Designing a minibinder against an actinomycete DUF2470 protein

The target is a DUF2470 domain-containing protein from Actinomycetes, or possibly one domain of it: MNDDHADDALLICRVLGGQPDAQRAVTHGLDSEAMHFTAWTGATSVEVSVPFDEPVHERPQLRLAVVRLHDRACDAAGLPRRAH

Its binding site includes a strand running from Thr27 to Asp31, with Met35 and His36 nearby, and loops bearing Ser32, Val56, His57 and Glu58. Helices supply His5, Asp8, Ala9, Ile12, Arg59, Leu62, Arg63, Val66 and His70.

The starting design is a 94-residue minibinder: SEFLDELWRLVFRSKKFGGIFESVEGDEWSARMVVDDEIFEELSGKAEEIIEFFRDAKDILKDFLPVPPAKNAVVERYVDEDGNNVIKVRFSNQ

The two are predicted to dock like this:
């Protein structure tokens, strides 16, 4: 079941992750290169990896990378960016 | 903190790092990571630091992880069936 925070993962998967028909998504991890999600269209799921703008090597970079990823998704969707 | 910054650097260098969040059910959830031998040994006996690390990860990812706050955390360290070093924290309000 989705909630308000799952909407952010869904947006990213739809507009950056190549899953425009996805109905729900969750984040399940990350590494230096990408954030990883599971996205569902009905009962079918797919693994989605959305790369950061650049590789992440340390904690301050991670915080910025997550913010930038969401900002990119908002821009791609024509939505206002969230305040930081 | 200096500890969190250093652990994140080690995790990002690890060739075996993968998956931070494993499951969410009700008011209980867990998070885990696969780490190399060096990180696994470094974190031996450091349960409070491991918990702090996963709480930091949850905070950084809060807009993507709709999990409830949790009062309790239990650390597990084990080698899985594939030989991976696993560090896991189970969060709950119990």
């Amino acid at each position: 079941m989705n909630d308000d925070h799952a909407d952010d993962a869904l947006l990213i998967c739809r507009v950056l992750g190549g899953q425009p028909d996805a109905q729900r998504a969750v984040t399940h991890g990350l590494d230096s290169e990408a954030m990883h999600f599971t996205a569902w269209t009905g009962a079918t799921s797919v693994e989605v990896s959305v790369p950061f703008d650049e590789p992440v090597h340390e904690r301050p970079q991670l915080r910025l990378a997550v913010v930038r990823l969401h900002d990119r998704a908002c821009d791609a969707a024509g939505l206002p960016r969230r305040a930081h | 903190s200096e500890f969190l910054d250093e652990l994140w650097r080690l995790v990002f260098r690890s060739k075996k790092f993968g998956g931070i969040f494993e499951s969410v059910e009700g008011d209980e959830w867990s998070a885990r990571m696969v780490v190399d031998d060096e990180i696994f040994e470094e974190l031996s006996g450091k349960a409070e630091e491991i918990i702090e690390f996963f709480r930091d990860a949850k905070d950084i990812l809060k807009d993507f992880l709709p999990v409830p706050p949790a009062k309790n955390a239990v650390v597990e360290r084990y080698v899985d069936e594939d030989g991976n070093n696993v560090i896991k924290v189970r969060f709950s309000n119990q």

All structures and binding outcomes here come from computation, and none has been measured. Each mutant is made from the best design so far, the incumbent, and compared with it.

The binder's Phe12, in helix 1, rests against target Leu30, Asp31, Ser32, Val56, His57, Glu58 and Leu62. Is the Phe12→Asp mutant predicted to bind worse than the incumbent? Yes, far worse. The aspartate hydrogen-bonds to target Ser32 and His57 but packs only against Ser32. The new bonds probably cannot repay the loss of a broad nonpolar contact.

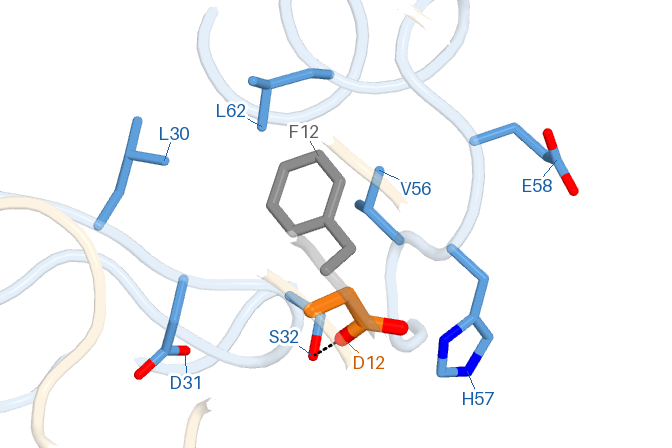
Phe12→Asp, with the old side chain gray, the new one orange, and target residues including Ser32, His57 and Leu62 blue. Dashes in these pictures mark polar contacts in a single prediction; the text follows the consensus of the predictions, so the two can differ.

Leu65, in a binder loop, lies against target Thr27. What verdict would you give Leu65→Phe for binding? Neutral; predicted binding is flat, and leucine stays. The ring only grazes Thr27, so its extra bulk seems to go unused.

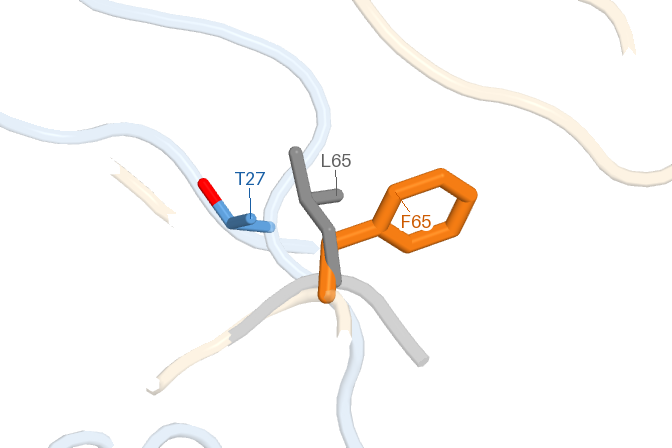
Leu65→Phe beside target Thr27.

Ile60, in the binder's helix 3, touches target Leu62 and Arg63. Suppose Ile60→Val were present. Would the design become a poorer binder? Yes, it is predicted to be poorer. Valine keeps Leu62 but no longer reaches Arg63, and a few contacts elsewhere lapse. Being a carbon shorter, it probably fills the space less well.

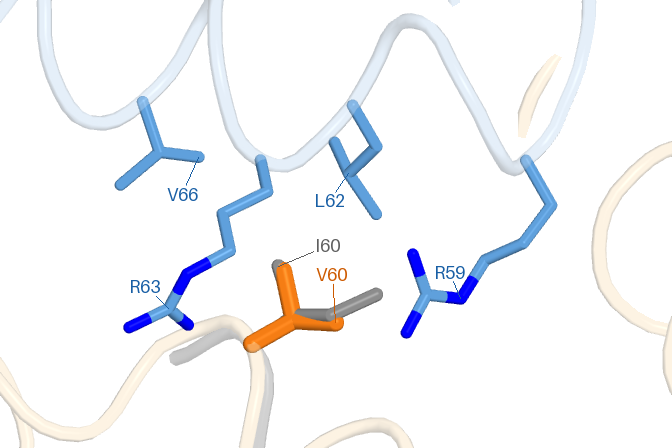
Ile60→Val with target Arg59, Leu62, Arg63 and Val66.

On the same binder helix, Asp59 forms a salt bridge with target Arg63. Is the Asp59→Glu mutant worse at binding than the incumbent? No, they are computed to be comparable, and aspartate remains. Glutamate finds no lasting partner on the target, which suggests that this bridge contributes little.

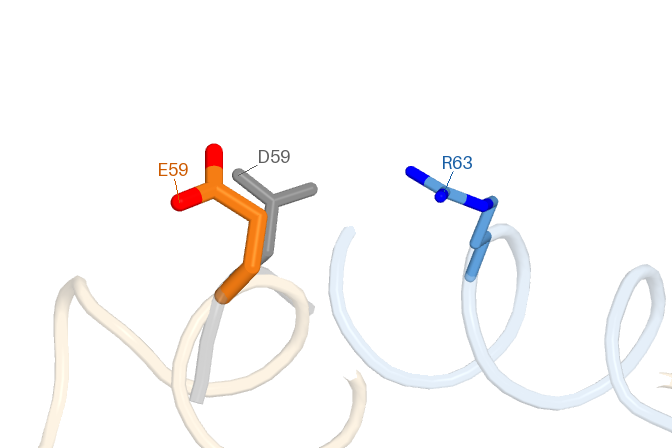
Asp59→Glu with target Arg63.

Glu22, in the binder's first strand, has no persistent contact with the target. How would you judge Glu22→Phe? Favourably; predicted binding goes up, and this mutant becomes the incumbent. Phe22 lies against target Gly29, and its backbone hydrogen-bonds to that of target His28. Binder Ile20 gains a similar bond with target Leu30, and binder Phe21 meets target His36, although helix 1 sheds some contacts. Phenylalanine suits strands and may help the two proteins' strands pair.

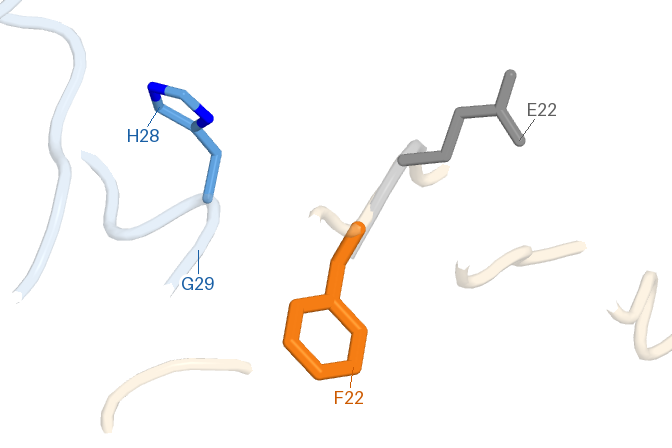
Glu22→Phe with target His28 and Gly29.

The binder's loop residue Phe64 nestles among target Asp8, Ile12, Thr27, Met35, Val66 and His70. With Phe64→Tyr present, would the binder be poorer? No, it is modelled as about as good as before, and phenylalanine stays. Tyrosine occupies much the same pocket, touching Ala9 in place of His70. The shared ring probably does the work.

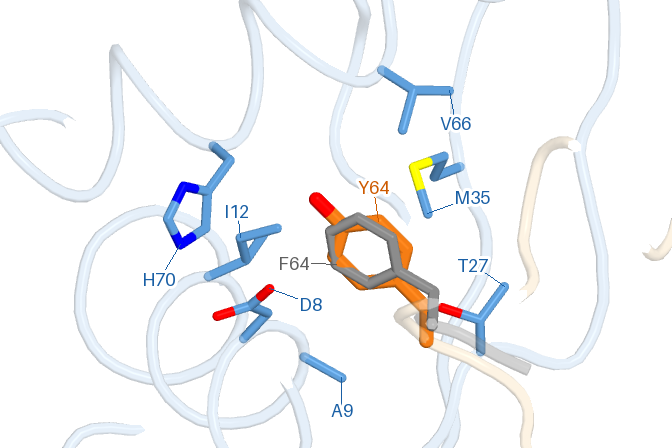
Phe64→Tyr among target Asp8, Ala9, Ile12, Thr27, Met35, Val66 and His70.

Ile20, in the binder's first strand, now pairs backbone to backbone with target Leu30. Does the Ile20→Leu mutant bind worse than the incumbent? No, the predictions are comparable, so the incumbent stands. The backbone bond survives while packing elsewhere shifts, with gains and losses. A similar hydrophobic side chain apparently supports the pairing equally well.

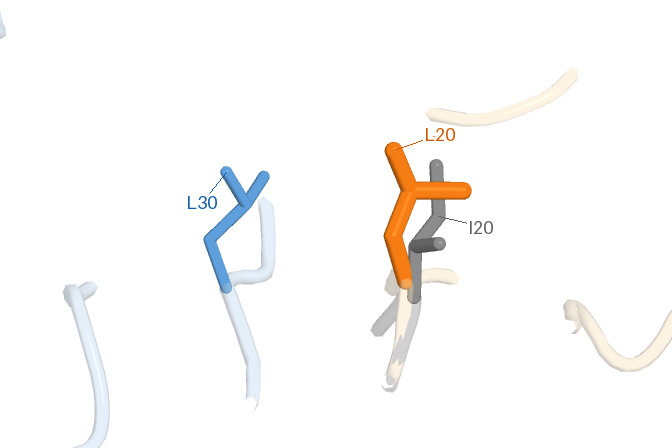
Ile20→Leu with target Leu30.

In the incumbent, binder Phe12 covers target Ser32, Val56, His57, Glu58 and Leu62. What is your verdict on Phe12→Met? Neutral; computed binding is level, and the mutation is not kept. Methionine holds all those contacts except Glu58, suggesting that a large nonpolar side chain can serve here without being aromatic.

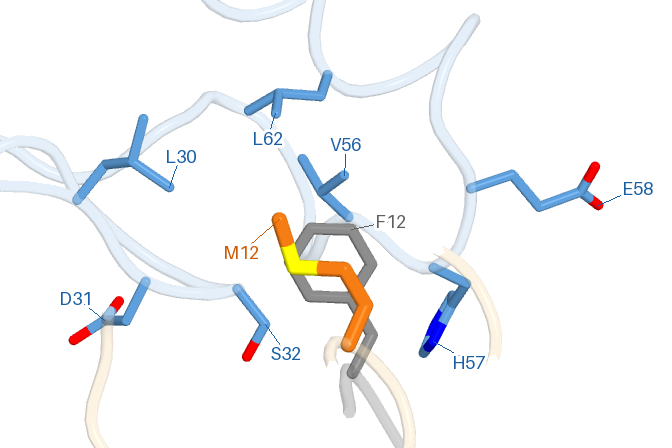
Phe12→Met with target residues including Ser32, Val56, His57, Glu58 and Leu62.

Leu61, in the binder's helix 3, sits against target Leu30 and Met35. Suppose Leu61→Trp were made. Would binding suffer? Yes, the predicted loss is large. Tryptophan retains those partners and adds target Thr27 and Leu62, so the contacts alone do not explain the result. Its bulk may strain a space that leucine already fills.

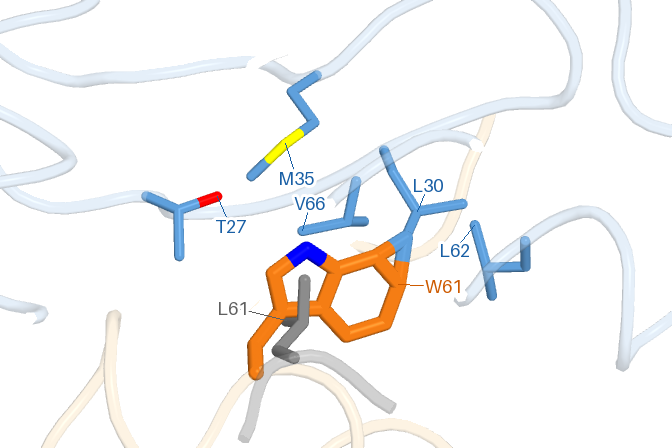
Leu61→Trp with target Thr27, Leu30, Met35, Leu62 and Val66.

Gly18, in a binder loop, just brushes target Asp31. Is the Gly18→Arg mutant worse at binding than the incumbent? No, they are expected to be comparable, and glycine remains. Arginine also only skims Asp31 and forms no salt bridge, so its opposite charge seems poorly placed to help.

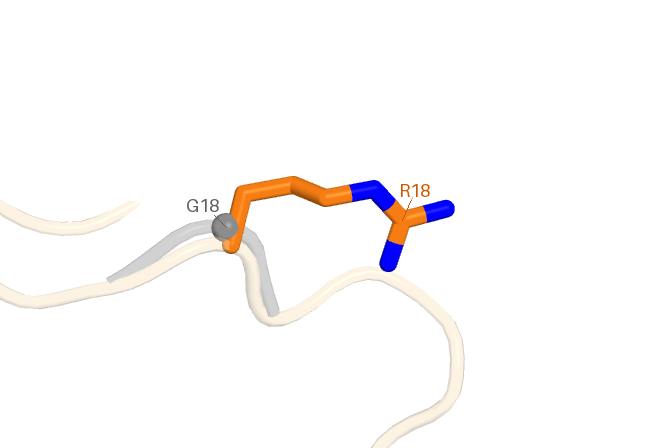
Gly18→Arg, with no target residue near enough to be drawn.

Binder Phe12 still spans target Ser32, the Val56 to Glu58 loop and Leu62. What verdict would you give Phe12→Tyr? Unfavourable; predicted binding goes down. Tyrosine keeps the loop contacts but loses Leu62, as aspartate does and methionine does not. Its polar hydroxyl may shift the ring away from that hydrophobic partner.

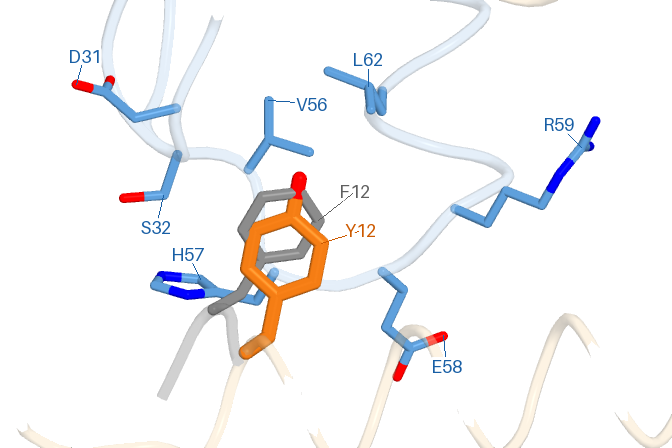
Phe12→Tyr with target residues including Ser32, Val56, His57, Glu58 and Leu62.

The binder's Ile20 meets the target through its backbone bond to Leu30. If Ile20→Gln were present, would this be a poorer binder? Yes, a far poorer one in the prediction. The bond disappears, glutamine makes only glancing contact with target His28 and Gly29, and binder Phe21 leaves target His36. Since leucine is tolerated, a hydrophobic side chain here probably holds the strand in position for pairing.

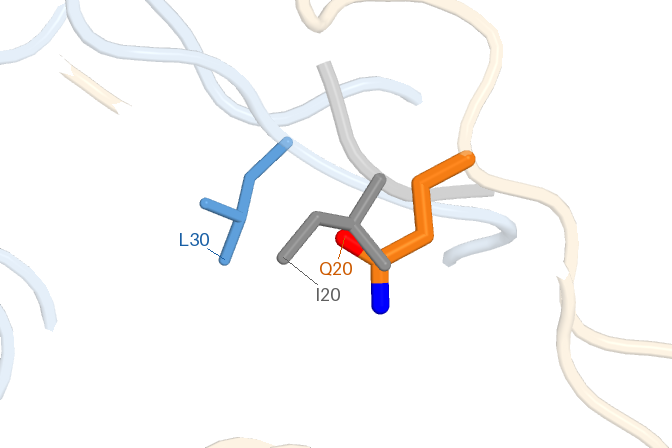
Ile20→Gln with target Leu30.

Back in helix 3, binder Ile60 leans on target Leu62 and Arg63. Is the Ile60→Glu mutant predicted to bind worse than the incumbent? Yes, worse, even though glutamate forms salt bridges with target Arg59 and Arg63 and still touches Leu62. Stripping water from a partly buried charge may cost more than the bridges return.

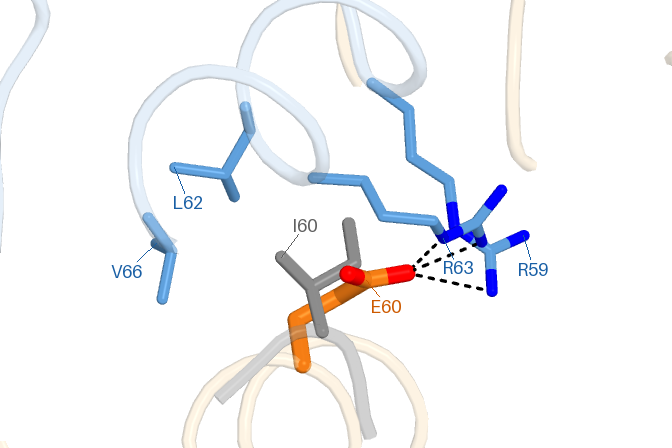
Ile60→Glu with target Arg59, Leu62, Arg63 and Val66.

Phe17, in a binder loop, rests on target Asp31. How would you rate Phe17→Val? Neutral; modelled binding is flat, and the incumbent is unchanged. Valine makes no consistent contact with the target, so the ring's contact with Asp31 appears dispensable.

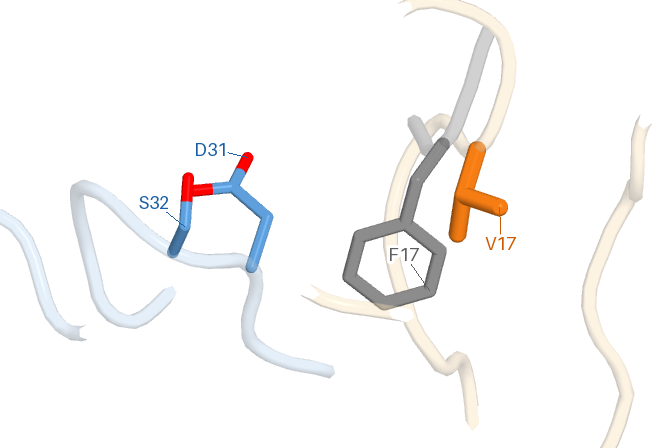
Phe17→Val with target Asp31 and Ser32.

Trp8, in the binder's helix 1, lies across target Arg59 and Leu62. Suppose Trp8→Glu were present. Would the binder become poorer? Yes, it is predicted to be much poorer. Glutamate touches target Glu58 and hydrogen-bonds to the Arg59 backbone, but gives up Leu62. A smaller, charged side chain probably cannot replace the broad ring over this nonpolar patch.

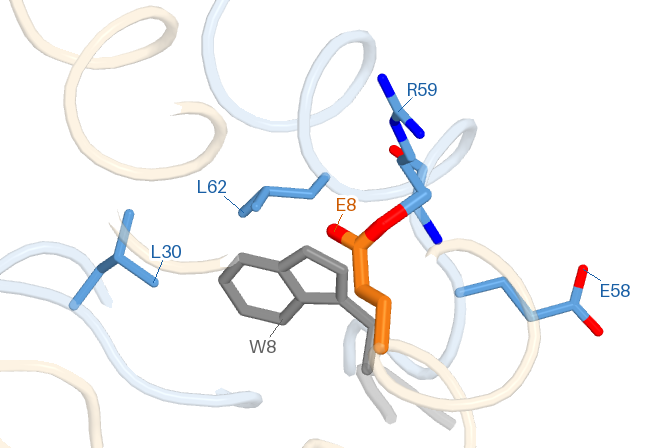
Trp8→Glu with target Leu30, Glu58, Arg59 and Leu62.

Gly19, in the loop before the binder's first strand, scarcely reaches target Leu30 and Asp31. What verdict would you give Gly19→Glu? Favourable; predicted binding rises, and this mutant becomes the incumbent. Glutamate packs against target Asp31 and His36, while binder Phe21 lets go of His36. The added packing may outweigh repulsion from the similarly charged Asp31, though the contacts do not fully explain the gain.

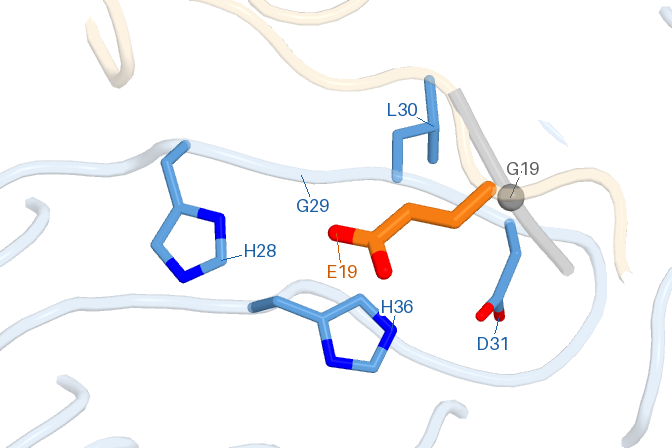
Gly19→Glu with target His28, Gly29, Leu30, Asp31 and His36.

Binder Leu61 remains seated on target Leu30 and Met35. Is the Leu61→Asn mutant worse at binding than the incumbent? Yes, it is computed to be far worse. Asparagine keeps only Leu30, and binder Phe64 loses a backbone hydrogen bond to target Thr27. Together with the tryptophan result, this suggests a spot that needs both nonpolar character and moderate size.

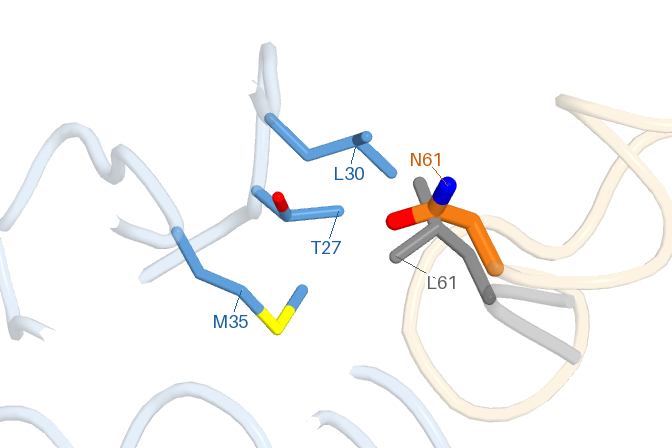
Leu61→Asn with target Thr27, Leu30 and Met35.

The best design overall carries Gly19→Glu + Glu22→Phe, has a confidently modelled interface, and is predicted to bind far better than the start: SEFLDELWRLVFRSKKFGEIFFSVEGDEWSARMVVDDEIFEELSGKAEEIIEFFRDAKDILKDFLPVPPAKNAVVERYVDEDGNNVIKVRFSNQ

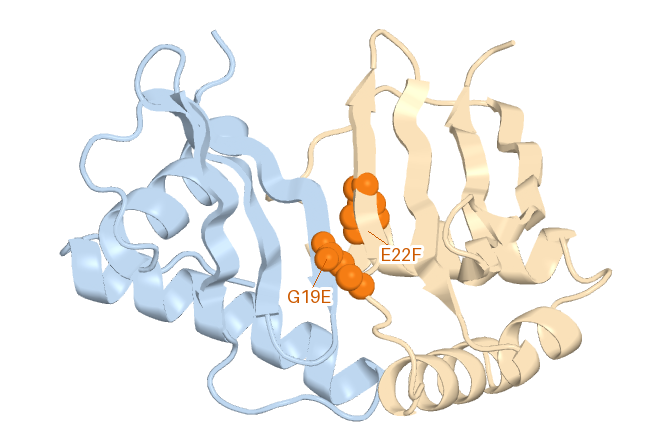
The final complex, with the target pale blue, the binder pale orange, and the side chains changed by Gly19→Glu + Glu22→Phe as orange spheres.

Against this target, the predictions favour strand pairing flanked by well-fitted hydrophobic side chains. Binder positions 20 and 22 pair with the backbone of target Leu30 and His28, with isoleucine or leucine preferred at 20, phenylalanine at 22, and glutamate over glycine at neighbouring 19. Around target Leu62, the favoured binder residues are tryptophan at 8, phenylalanine or methionine at 12, and isoleucine at 60. Leucine at binder position 61 suits target Leu30 and Met35, and phenylalanine or tyrosine at 64 suits the pocket by target Ile12 and Val66.

The predictions disfavour acidic residues at binder positions 8, 12 and 60, polar amides at 20 and 61, tyrosine at 12, the smaller valine at 60 and the bulkier tryptophan at 61. The mutations tried at 17, 18, 59 and 65 matter little. Where hydrophobic packing is traded for new hydrogen bonds or salt bridges, predicted binding falls.